# Side chains at the interface of a Brachyspira anti-sigma factor minibinder

The target is a putative anti-sigma factor from Brachyspira.

Target sequence: MSIEYCGNKVEKRLSLKIPSDRLLVPKVSNDFLDFLHSNGVKECDAFQIAFEEALTNAIIHGNNNDYNKNVSMYFYIDDEMIKVIIEDEGDGFDYFSAMICLTESQDNIYKDSGRGIFLISLYTDDFYFENNGRRIVIIKNRS

Starting minibinder, the first reference: SVLEHQRRLFARAFAGEFTADEAMAHLIRLRAATEATEDPEERRAIERLFFAFVPAVIELREREEREQQ

Folding the sequences together gives this model.
């Protein structure tokens, strides 16, 4: 953990890298919740769900459950916002097709990823993809 | 602009003016617009509209399925 004073705000930065093992998601999610609480963030259950969905998508749909591919996470907190960047080592993720598939009646693997993105959209103040879908940024504004 | 036009289409979809197929066509157009847009900030704004419009398509699909039963 490093603390960087930038003008009139205090910020903290943290990074974490894990292998693509979905069994790690509960522990990492709990560590994320503890990180938020230790920084005075309250009412963060919804954002924790968004984080879990983004991490799960990176492991399953980004890295295709390849234990030898890592997921890198970068956390940023200041007085105005919480920002999380999650990046996989895959070949890219077609998030448009995943969301289009979600609007269809048939179940498939893309519908699970689309459902995750939909939850992210509900539980964050902003999110976007970079690097052909290999990186997702999720943002929560602090009141 | 594309963003202002899309916001008006979004409002019309929630007012029940679109079928699910028409709403899906608008999603496909939004995807094409993101692919044609070079400015990263404008592209992200269009992507936000795409993601925000998905619930309208889902609702219209579910409504039409209930009406068929």
């Amino acid at each position: 953990m490093s603390i960087e004073y930038c003008g009139n705000k205090v910020e903290k930065r943290l990074s974490l890298k894990i292998p693509s093992d979905r069994l790690l998601v509960p522990k990492v999610s709990n560590d994320f919740l503890d990180f938020l609480h230790s920084n005075g963030v309250k009412e963060c259950d919804a954002f924790q769900i968004a984080f879990e969905e983004a991490l799960t998508n990176a492991i399953i749909h980004g890295n295709n459950n390849d234990y030898n591919k890592n997921v890198s996470m970068y956390f940023y907190i200041d007085d105005e916002m919480i920002k999380v960047i999650i990046e996989d080592e895959g070949d890219g993720f077609d998030y448009f097709s995943a969301m289009i598939c979600l609007t269809e009646s048939q179940d498939n693997i893309y519908k699970d990823s689309g459902r995750g993105i939909f939850l992210i959209s509900l539980y964050t103040d902003d999110f976007y993809f970079e690097n052909n879908g290999r990186r997702i940024v999720i943002i929560k504004n602090r009141s | 602009s594309v963003l202002e036009h899309q916001r008006r289409l979004f409002a019309r979809a929630f007012a029940g003016e679109f079928t699910a197929d028409e709403a899906m066509a608008h999603l496909i157009r939004l995807r094409a617009a993101t692919e044609a847009t070079e400015d990263p900030e404008e592209r992200r704004a269009i992507e936000r509209l795409f993601f925000a419009f998905v619930p309208a398509v889902i609702e219209l699909r579910e409504r039409e399925e209930r009406e068929q039963q």

All structures and binding effects described here are predicted by computation, not measured.

## The binder's third helix

What does F50L/V54Q do, given that binder F50 rests against target F96, M99 and I100, and binder V54 against M99? Predicted affinity decreases, and the variant cannot be placed reliably on the target. A smaller side chain and a polar one probably cover this greasy patch less well, though their effects cannot be separated.

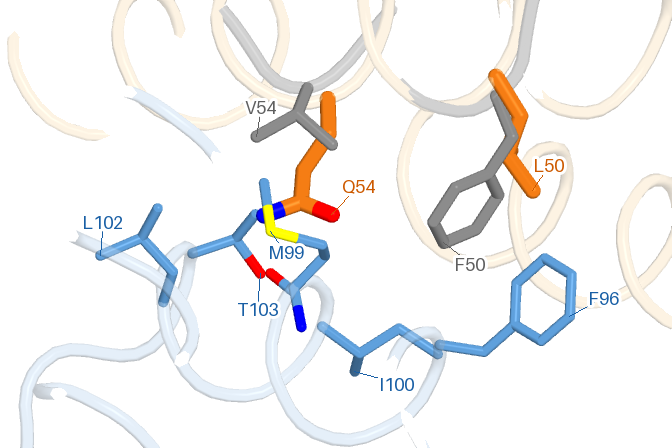
F50L/V54Q overlaid on the reference pose near target F96, M99 and I100, with old side chains gray, new ones orange and target residues blue. In every panel, a dashed line is a polar contact in that particular model; the description keeps to bonds found in a majority of the models.

Binder R44 lies against target Y128 and forms a salt bridge with E130, so how does R44N fare? Computed binding goes down. No dependable pose emerges, but asparagine plausibly lacks the reach and charge that suit this aromatic and acidic surface.

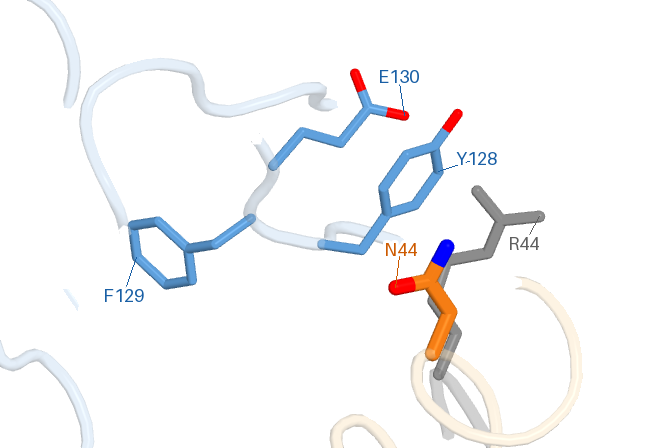
R44N beside target Y128, F129 and E130.

What about R44T/I58V, which changes that arginine along with an isoleucine touching target L102 and T103? The modelled interaction gets weaker, and its geometry is uncertain. Both side chains become shorter, so either could fall short of its partners.

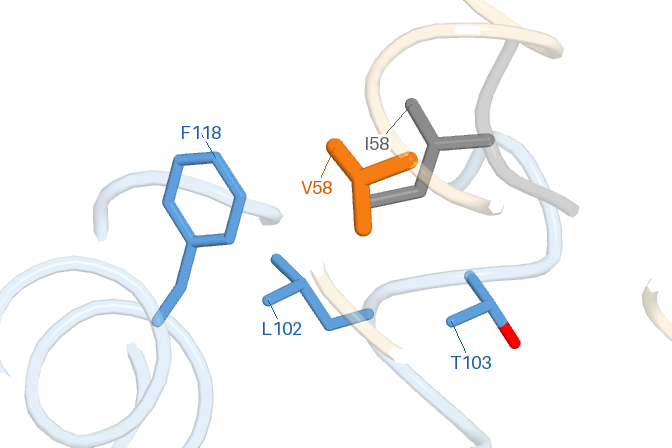
I58V near target L102, T103 and F118.

How does R44N/R61H behave, where the second substitution replaces an arginine that only grazes target T103? It is predicted to bind more weakly than the reference, with no trustworthy pose. R44N is unfavorable alone, so the histidine's role is unclear.

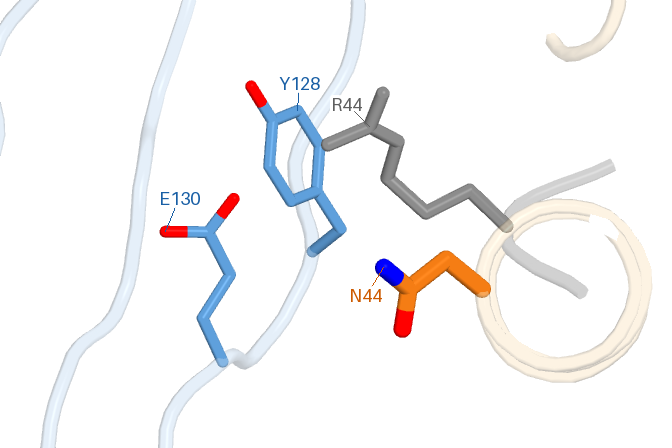
R44N with target Y128 and E130.

## Around target T103, D126 and Y95

Binder L27, on the second helix, hardly reaches target T103, so what follows from L27S? The modelled interface deteriorates. The variant's placement is unresolved, and the faint original contact does little to explain the result.

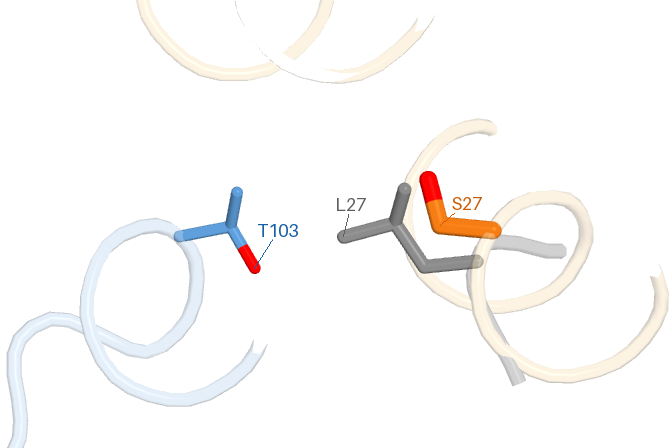
L27S next to target T103.

What happens when R48Y replaces the binder arginine that pairs with target D126? Predicted affinity decreases. The tyrosine's contacts are uncertain, but a neutral ring cannot form a salt bridge, making lost charge attraction a likely cause.

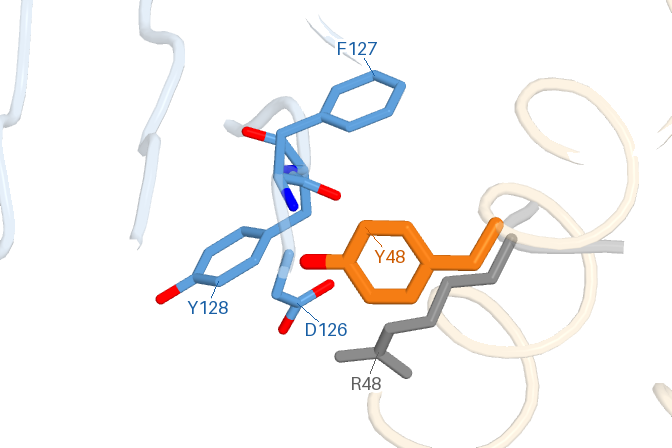
R48Y overlaid on the reference pose near target D126, F127 and Y128.

And L27F/R44N, which puts a ring near target T103 while removing the arginine that meets Y128 and E130? Computed binding goes down, leaving no clear binding arrangement. R44N could account for this, so little can be inferred about the phenylalanine.

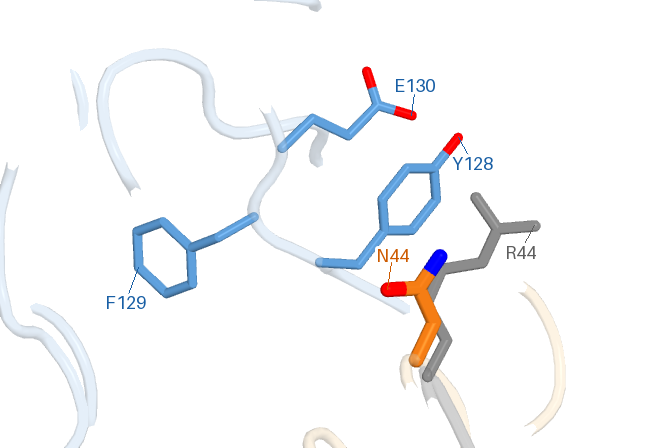
R44N overlaid on the reference pose beside target Y128, F129 and E130.

Binder E47 hydrogen bonds to target Y95 and leans on Y95 and F96, while binder R61 brushes T103. What does E47Y/R61G do? The modelled interaction gets weaker, with no settled pose. Tyrosine may disrupt the hydrogen bond, or flexible glycine may loosen the helix.

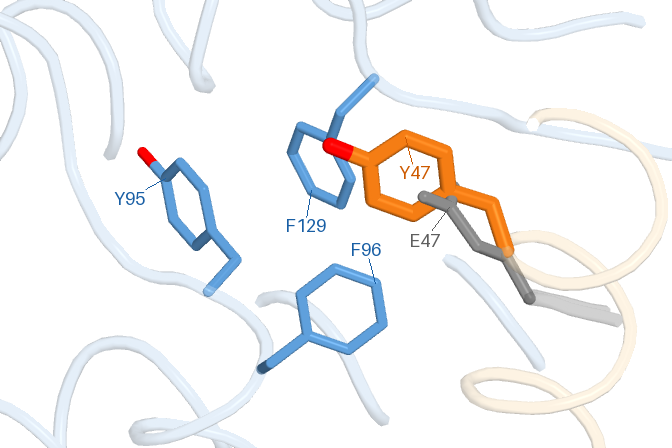
E47Y among target Y95, F96 and F129.

## Facing target I100 and T103

How does L9V/M24Q fare, when binder L9 has no steady target contact and M24 sits against target I100 and T103? Predicted affinity increases sharply, and this variant becomes the reference. Binder V9 still has no lasting partner, while Q24 keeps the I100 contact and hydrogen bonds to T103. An amide may suit threonine's hydroxyl better than methionine does, although neither substitution is tested alone.

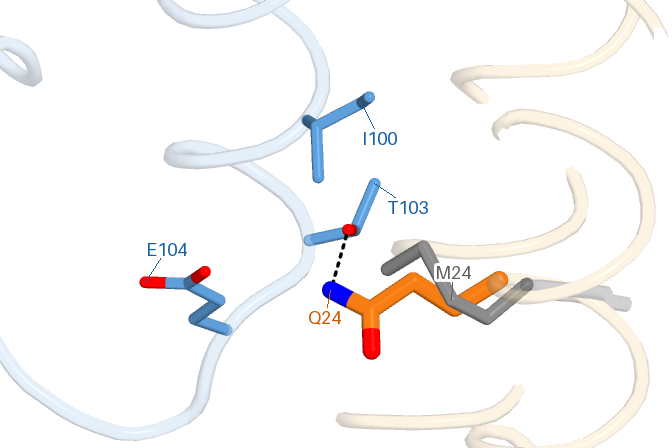
M24Q beside target I100, T103 and E104.

## The aromatic pocket and its rim

Binder F51 nestles among target Y95, M99, I117, F127 and F129, so what comes of F51L? The modelled interface deteriorates. The leucine touches target F96, M99 and F127 but misses Y95, I117 and F129, and binder E47 no longer rests on Y95. Despite new contacts elsewhere, leucine seems too small to stand in for the ring.

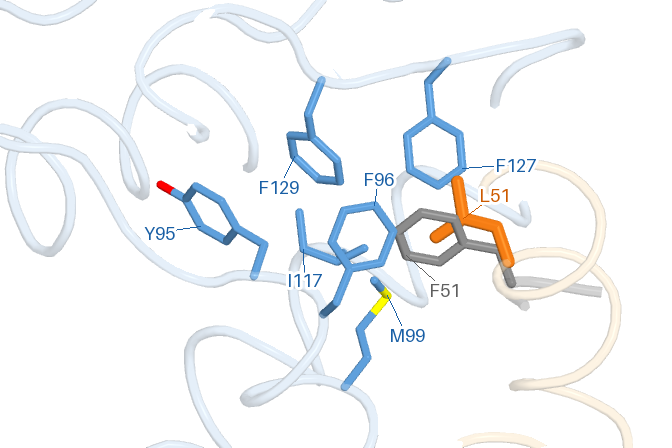
F51L among target Y95, F96, M99, I117, F127 and F129.

What if F51I/R61E changes both that pocket residue and the arginine that now hydrogen bonds to the backbone of target T103? Computed binding goes down steeply, and no reliable pose is found. Isoleucine probably underfills the pocket, while glutamate cannot donate arginine's hydrogen bond. Either or both may matter.

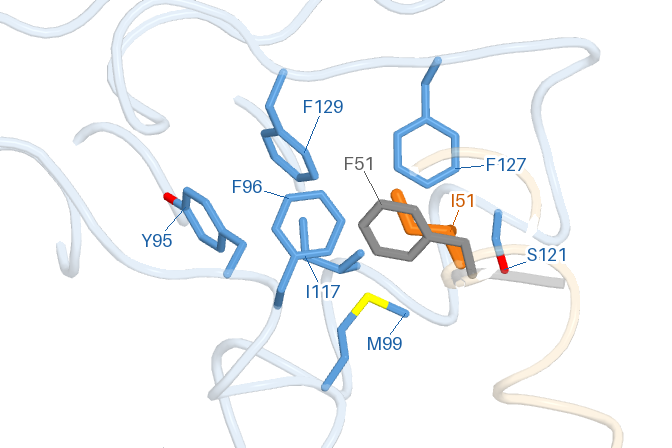
F51I with target Y95, M99, I117, F127 and F129 nearby.

How does R44A/I58W play out, with binder R44 meeting target Y128 and E130, and binder I58 meeting L102 and T103? This variant is predicted to bind much more weakly. The alanine holds no steady contact, and the tryptophan lies against target F118 instead of L102 and T103. The cost may come from the missing arginine, a ring too bulky for isoleucine's place, or both.

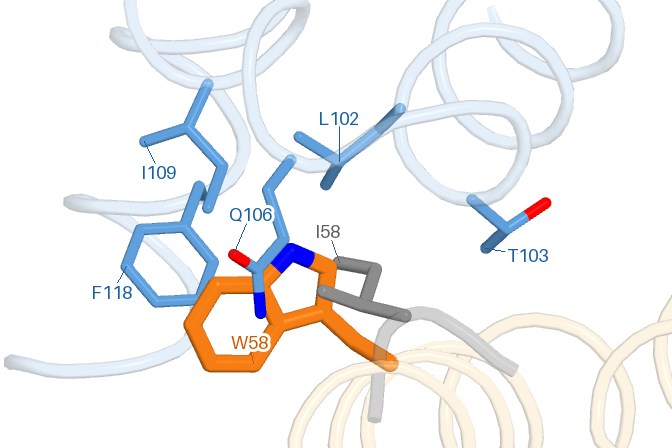
I58W near target L102, T103 and F118.

What about E47K/V54Y, which reverses the charge beside target Y95 and F96 and enlarges the valine on target M99? The modelled interaction gets far weaker. Lysine only skims the target's aromatic rings, without the Y95 hydrogen bond. Tyrosine reaches target M99, T103, I117 and F118, but binder F51 loses I117. The new ring may be crowding its neighbor, a reminder that touching more residues need not mean fitting better.

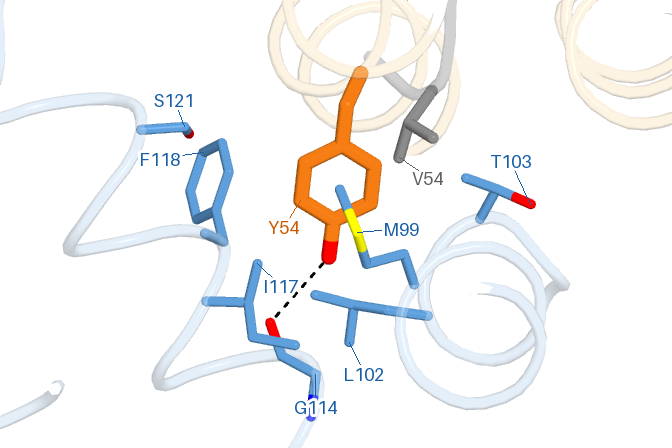
V54Y among target M99, T103, I117 and F118.

Binder R31 forms a salt bridge with target D94, lies along F96 and hydrogen bonds to S97. What happens with R31W/R44I, which also replaces the arginine at target Y128 and E130? Predicted affinity decreases. Tryptophan contacts target Y95 and F96, isoleucine finds no steady partner, and binder E47 loses its hydrogen bond. Hydrophobic bulk appears to be a poor trade for these polar links.

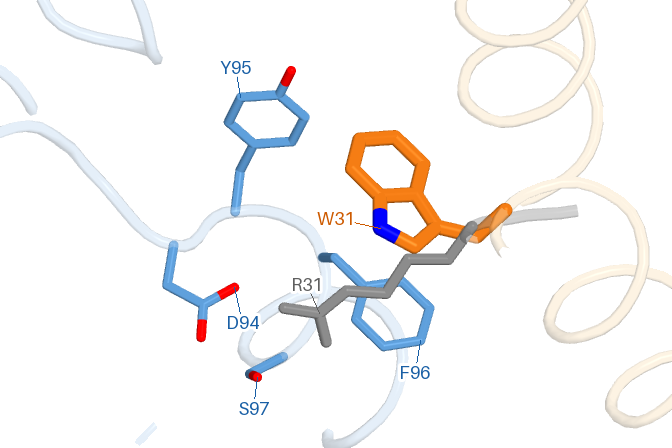
R31W beside target D94, Y95, F96 and S97.

## Behind the interface and along its edges

Does F14A matter, given that this residue of the binder's first helix makes no persistent target contact? Computed binding goes up, and F14A joins the reference. The alanine has no such contact either, so the interface offers no direct explanation.

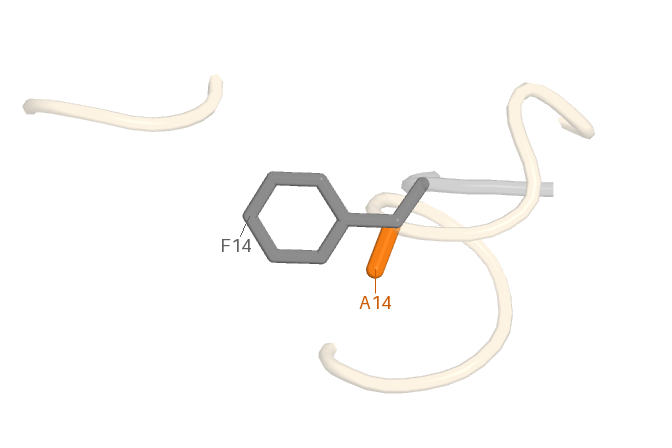
F14A, with no target residue close enough to draw.

What does I46L/R48K do, when binder I46 has no regular target partner and R48 pairs with target D126? The modelled interface improves, and both substitutions are carried forward. Lysine keeps the salt bridge and leucine stays off the target. Elsewhere, binder L27 and I28 gain contact with target I100, and binder E35 with F96, while Q24 leaves I100 and R44 loses its bridge to E130. The helices may settle differently, though neither substitution can be credited alone.

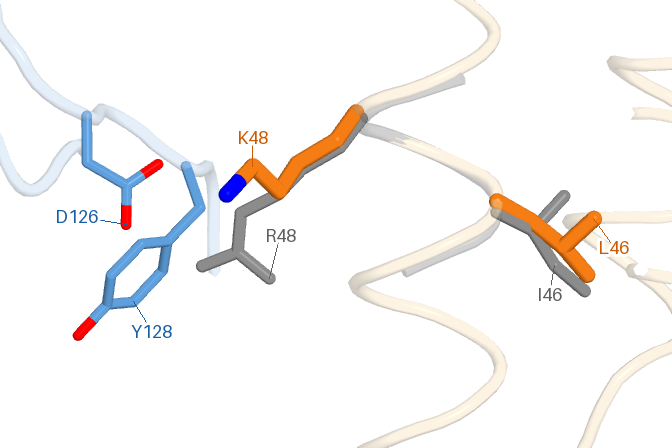
I46L/R48K with target D126 and Y128.

How does F50L/R61Q fare, with binder F50 spanning target F96, M99 and I100, and binder R61 engaging the T103 backbone and S105? Predicted affinity decreases greatly. Glutamine keeps the backbone hydrogen bond but rests on T103 rather than S105, and leucine retains only F96. Poorer coverage of the hydrophobic patch would fit both variants containing F50L, although neither isolates it.

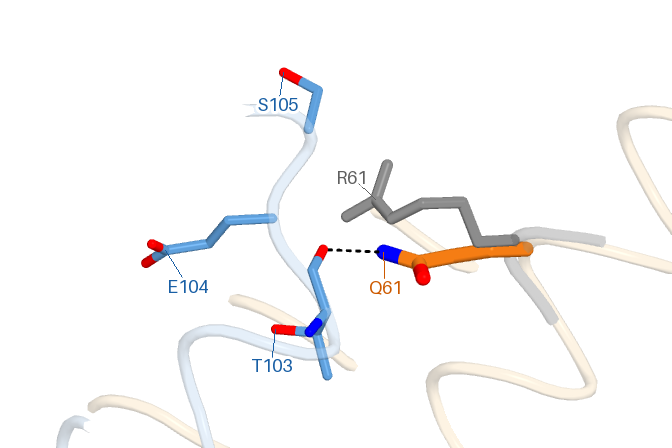
R61Q near target T103, E104 and S105.

## What this target wants from a binder

The best design overall carries L9V/F14A/M24Q/I46L/R48K and is predicted to bind far more tightly than the starting minibinder.

Its sequence: SVLEHQRRVFARAAAGEFTADEAQAHLIRLRAATEATEDPEERRALEKLFFAFVPAVIELREREEREQQ

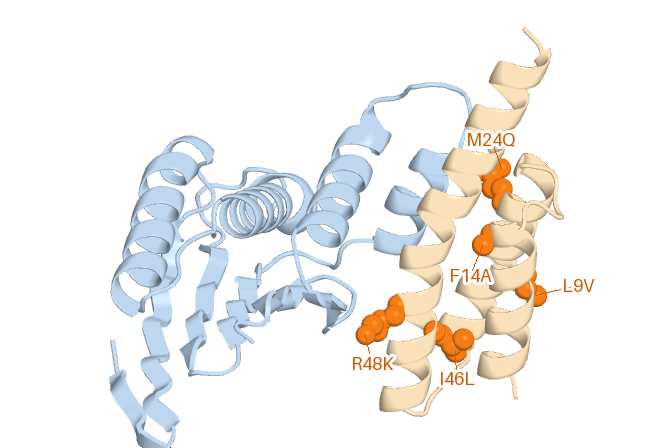
The final complex, with the target pale blue, the binder pale orange and side chains that differ from the start as orange spheres.

The predictions favor a hydrophobic center on the binder's third helix. Binder F51 fills the pocket lined by target Y95, M99, I117, F127 and F129, and binder F50 covers F96, M99 and I100. Beside these rings, the compact binder residues V54, P55, V57 and I58 meet target M99, L102, T103 and F118. From the second helix, binder L27 and I28 add nonpolar contact with target I100.

Around that center, the models prefer matched polar partners. Long, positive side chains at binder positions 31, 44 and 48 face target D94 and D126. Binder E47 hydrogen bonds to target Y95, while binder Q24 and R61 do so with target T103.

The predictions argue most directly against shrinking binder F51, putting serine at position 27, or replacing the positive charges at 44 and 48 with neutral residues. They also discourage a smaller residue at 50, bulky rings at 31, 54 or 58, and reversed charges at 47 or 61, though that evidence comes only from paired substitutions.